The target was a probable molybdenum cofactor guanylyltransferase from Sphingobacteriaceae.

Target sequence: MDRPLKGLVLAGGRSTRMSVSKAEMVWHGKEQQYYLADLLKSCCGDVFISCRREQVNRINPDYQTIPDQYVNAGPLEAILTAFQKYPATAWMVIACDLPLMDLQTLKFLKKERDELKIATVFENQEDGLPEPLIGIWEPESYELLKMYQQKEHLSLRKILIKHGAKIIKAPETDALMNANTPEDAKRIAEVLSEKASFNR

Starting minibinder sequence: GMTRLEREALALIEQIRRDFPEAAEELEPKAEVFERIVRASRARGVTAETRREAEQLVYLLYVLLARARQRKARAQQ

All structures and binding effects here were computed rather than measured, and may be mistaken.

The first mutant, E49H/Y62R/R67H, sent computed binding far down from the start. In the starting binder, E49 formed a salt bridge with target R17, Y62 lay against target A185 and K186, and R67 hydrogen-bonded to the backbone of target V26. The mutant could not be placed reliably on the target, and the loss could not be assigned to any one mutation.

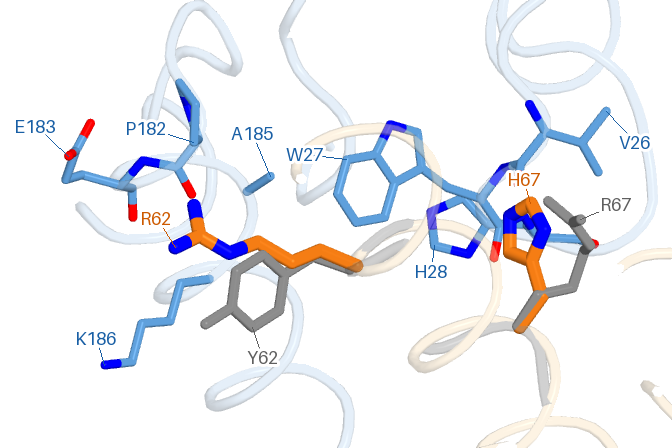
R67H and Y62R, overlaid on the starting pose near target V26, W27, A185 and K186, with old side chains in gray, new ones in orange and target residues in blue. In every panel, a dashed line is a polar contact in that particular model; the text goes by what most predictions agree on, which may be fewer bonds.

Y59I/A66L/Q70N was expected to hurt badly compared with the starting design. Isoleucine at binder position 59 kept the tyrosine's contacts with target M25, T181, P182 and A185, but lost the rest, including a hydrogen bond to the A179 backbone. The binder's L66 reached further, to target L192 and S193, while the shorter N70 lost the hydrogen bond to the backbone of target W27. Binder R67 also lost its bond to target V26.

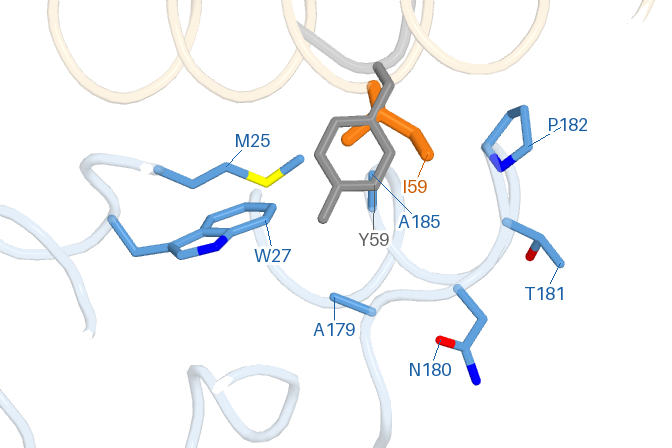
Y59I beside target M25, A179, T181, P182 and A185.

With V63W alone, computed binding fell far below that of the start. The binder's valine had rested against target M25 and W27, and with tryptophan there was no dependable model of the complex. The large indole ring probably did not fit where the binder's third helix came close to the target.

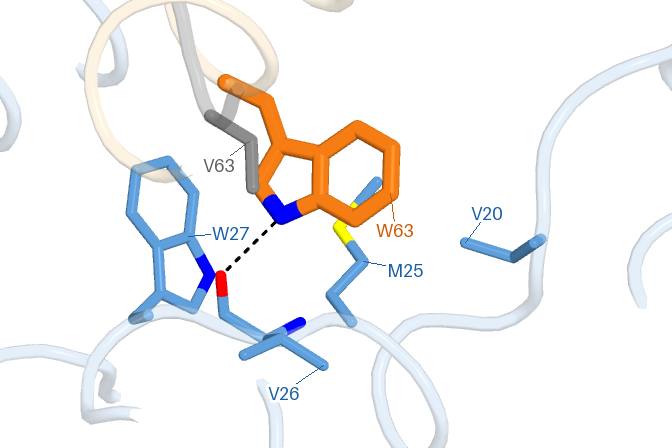
V63W with target V20, M25, V26 and W27.

R67E raised computed binding and became the best design so far. The binder's arginine had touched target V26 and bonded to its backbone, whereas the glutamate lay against target G29 in the same loop. Contact with target M18 also passed from binder E53 to Q56. The backbone bond appeared dispensable, but these contacts did not explain why the shorter, oppositely charged side chain did better.

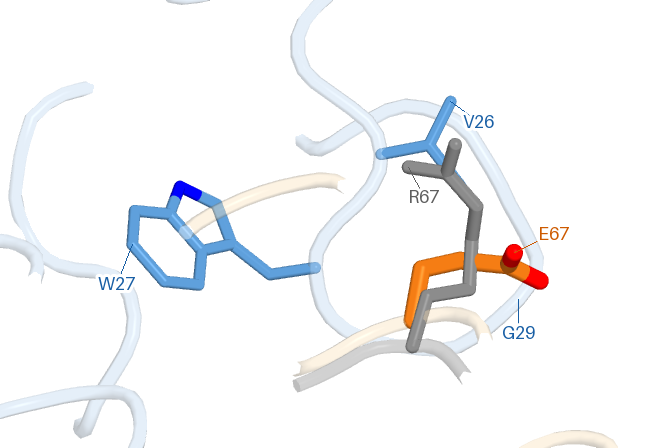
R67E next to target V26, W27 and G29.

Y59I, added to the R67E design, was expected to help and was carried forward. The binder's isoleucine held on to target M25, T181, P182 and A185, giving up N180 and the hydrogen bond to A179. Elsewhere, binder V33 met target M18, and binder V63 traded target M25 for V26. A compact hydrophobic side chain seemed to suit this largely nonpolar patch. The result also pointed to A66L, Q70N or their combination with Y59I as the trouble in the earlier triple mutant, although that one lacked R67E.

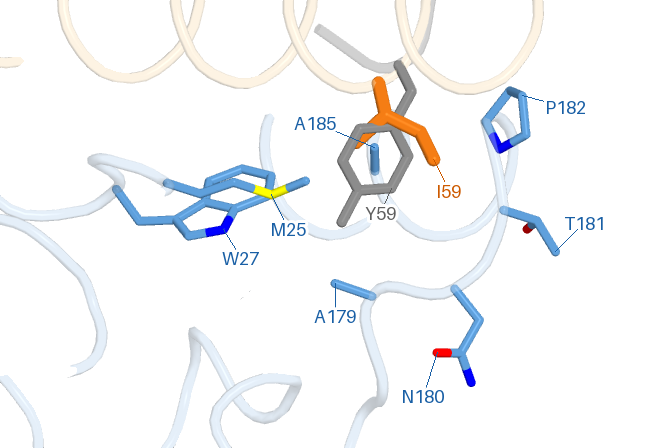
Y59I among target M25, N180, T181, P182 and A185.

Computed binding dropped steeply when E55K/V58A/I59V was added to the best design so far. All three binder positions still touched target P182, and K55 also reached target T181, but V59 fell short of target M25. Trimming two hydrophobic side chains may have loosened the packing, though the charge reversal at 55 could also have contributed.

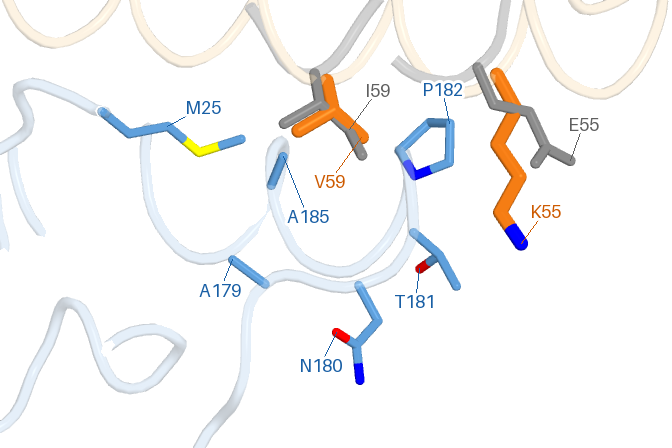
I59V and E55K near target M25, T181, P182 and A185.

L60N, tried singly, lowered computed binding. The binder's leucine had nestled against target V20 and M25, while the asparagine only grazed M25. A smaller, polar side chain was presumably a poorer cover for these hydrophobic residues.

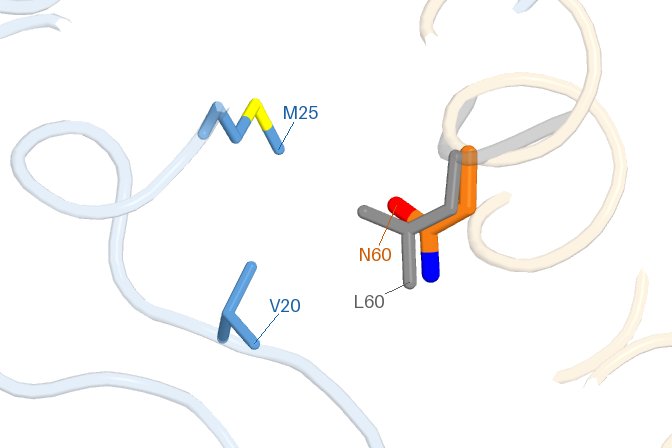
L60N facing target V20 and M25.

With Q56M/L60N/V63A, computed binding went up, and these mutations joined Y59I/R67E in the best design so far. Binder Q56 had lacked a consistent partner, but methionine lay against target K22, whose long aliphatic stem can accommodate a nonpolar neighbor. Binder N60 touched target M25, and A63 kept target W27 while letting go of V26. The binder also gained contacts from R36 to target M18 and from E53 to target T16, the latter including a hydrogen bond. Since L60N alone had been unfavorable, one or both of its companions probably outweighed it or changed its setting.

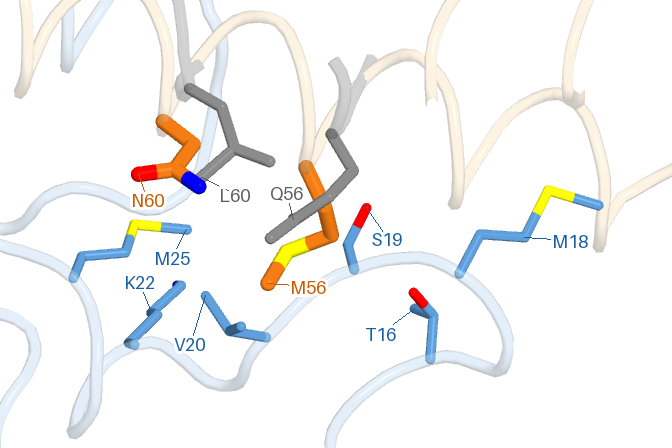
Q56M and L60N with target T16, M18, V20, K22 and M25.

Q70R left computed binding about level and was not kept. Like the binder's glutamine, the arginine hydrogen-bonded to the backbone of target W27 and leaned on target L192, though a few packing contacts shifted elsewhere. Both side chains are long hydrogen-bond donors, which may be why either served.

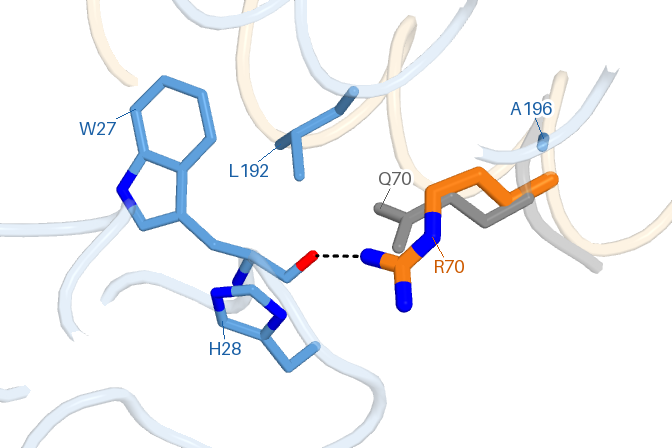
Q70R beside target W27, H28, L192 and A196.

A63V/R69Y/Q77R was expected to hurt a great deal. Binder V63 regained target V26, but Y69 merely touched target S193, to which the arginine had hydrogen-bonded. Binder R77 lost the glutamine's bond to the backbone of target N199 and its contact with R200. Further away, binder V33 parted from target M18 and binder E53 from target T16. Either the missing hydrogen bonds or the added bulk at 63 could have been responsible.

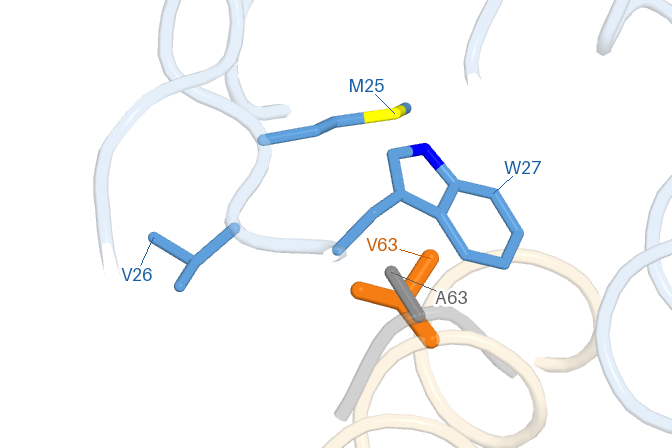
A63V against target M25, V26 and W27.

E53K/N60E/R69L brought computed binding down. Binder E53 had hydrogen-bonded to target T16 and S19 and to the backbone of R17, M18 and S19, whereas lysine only touched M18. Binder E60 gained a bond to the backbone of target V20, and L69 lost the one to target S193. A carboxylate can accept hydrogen bonds from a loop's backbone amides and lysine cannot, making E53K a plausible cause, though it was not isolated.

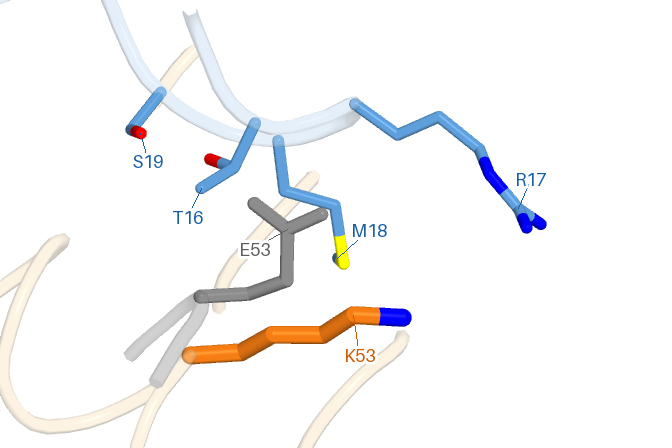
E53K at target T16, R17, M18 and S19.

M2L/V33T/E53Q was expected to make little difference, and the best design so far stood. Binder position 2 had no lasting target contact before or after, and T33 touched target M18 as the valine had. Binder Q53 lost the glutamate's hydrogen bonds, keeping only contact with target M18. Those bonds may therefore have mattered less than they appeared to, or been offset by new contacts from binder I37 to target M18 and from binder R52 to the backbone of target N180.

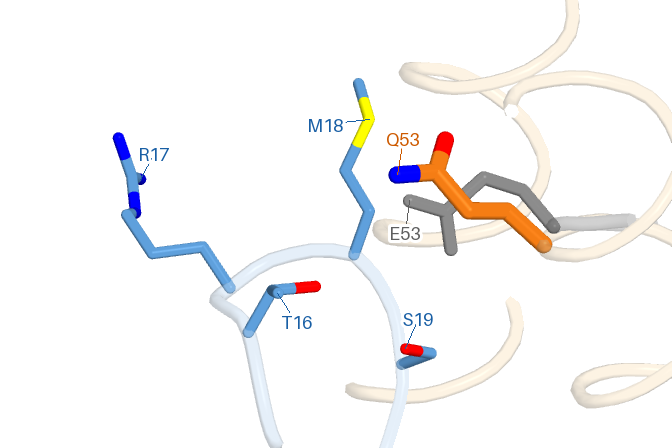
E53Q alongside target T16, R17, M18 and S19.

Y62P drove computed binding far down. The binder's tyrosine had covered A185, K186 and A189 on a target helix, and the mutant had no trustworthy bound position. Proline removed that broad surface and, lacking a backbone amide hydrogen, probably disturbed the binder's own helix as well.

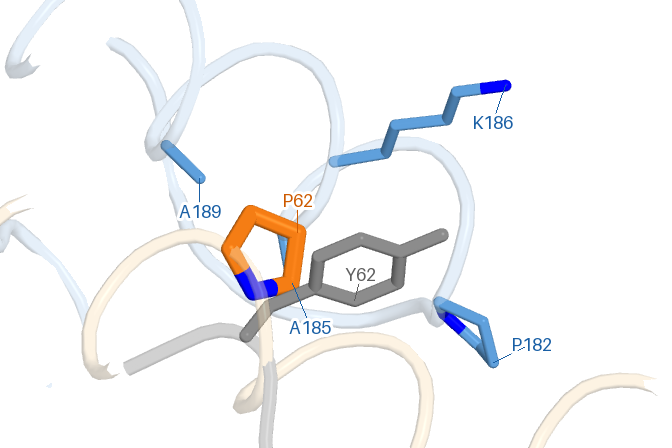
Y62P, superimposed on the earlier design's pose, with target P182, A185, K186 and A189.

Y62D was expected to hurt severely too. Although aspartate might in principle have paired with target K186, no convincing complex emerged. Aspartate disrupts a helix less than proline does, so the result suggested that the ring's packing against the target helix mattered in itself.

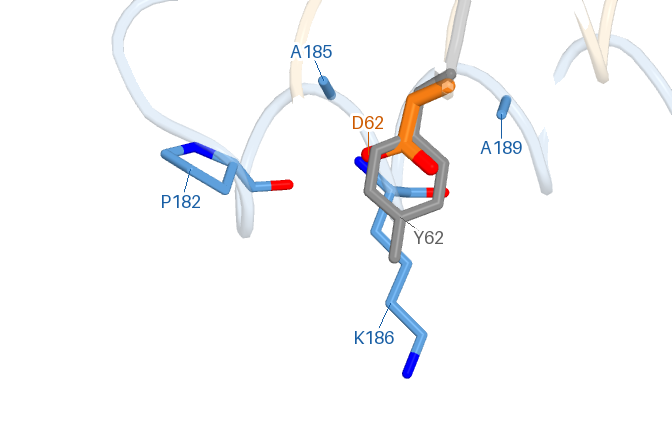
Y62D, placed in the earlier design's pose, near target P182, A185, K186 and A189.

For E8Y/I59V/Y62Q, computed binding went down sharply. Binder E8 had only brushed target P182, while I59 and Y62 had both packed around target A185. The mutant's placement was too uncertain to read new contacts from. Losing the tyrosine was a likely cause, in line with the other mutations at 62, but I59V had also appeared in an earlier large drop.

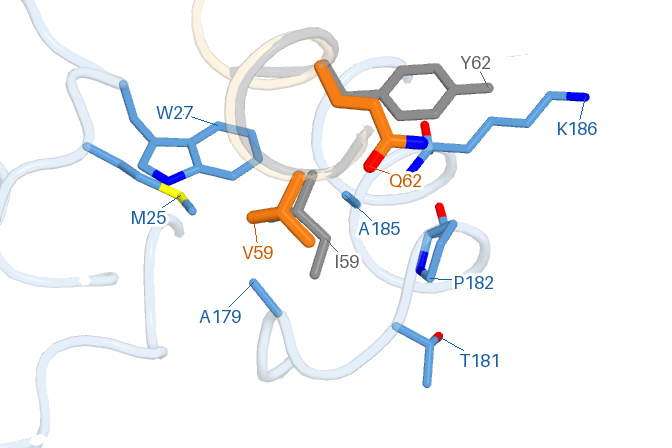
I59V and Y62Q, overlaid on the earlier design's pose, with target M25, T181, P182, A185 and K186.

A63L produced a large fall in computed binding. The binder's alanine had sat directly against target W27, and the leucine mutant gave no reliable bound arrangement. As with tryptophan at this position, the simplest inference was a lack of room.

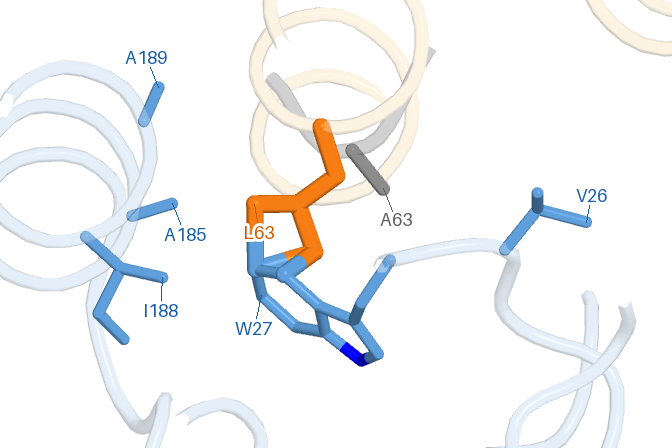
A63L near target V26, W27, A185, I188 and A189.

The best design overall carried Q56M/Y59I/L60N/V63A/R67E. Its computed binding was far above that of the start, and its interface was predicted with confidence.

Final sequence: GMTRLEREALALIEQIRRDFPEAAEELEPKAEVFERIVRASRARGVTAETRREAEMLVINLYALLAEARQRKARAQQ

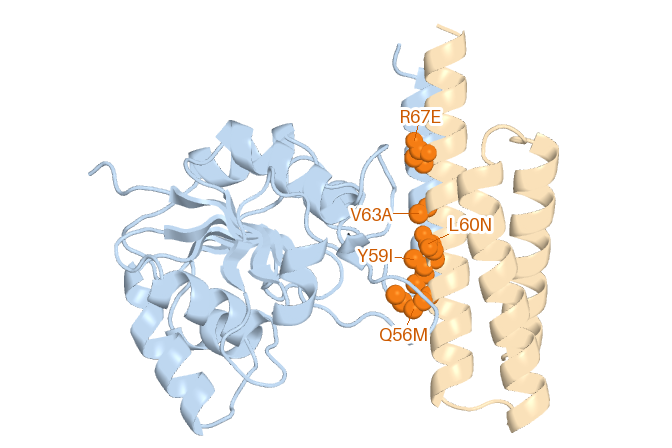
The final complex, with the target in pale blue, the binder in pale orange and the side chains changed from the start as orange spheres.

Taken together, the predictions favored a binder whose third helix spanned the target's T16 to G29 stretch and its helix from P182 onward. Binder positions 59, 62 and 63 appeared to carry the interface. Position 59 did better with isoleucine than tyrosine against target M25, T181, P182 and A185. Position 62 favored tyrosine across target A185, K186 and A189, and position 63 a small side chain against target W27. Around that core, the predictions preferred glutamate at binder 67, beside target V26 to G29, while methionine at 56, asparagine at 60 and alanine at 63 were supported only as a set.

At the edges, binder 70 accepted glutamine or arginine as a donor to the backbone of target W27. Binder E53, R69 and Q77 supplied further hydrogen bonds, though none was shown to be essential. The changes that the predictions argued against were leucine or tryptophan at 63, proline or aspartate at 62, asparagine at 60 on its own and, less certainly, valine at 59.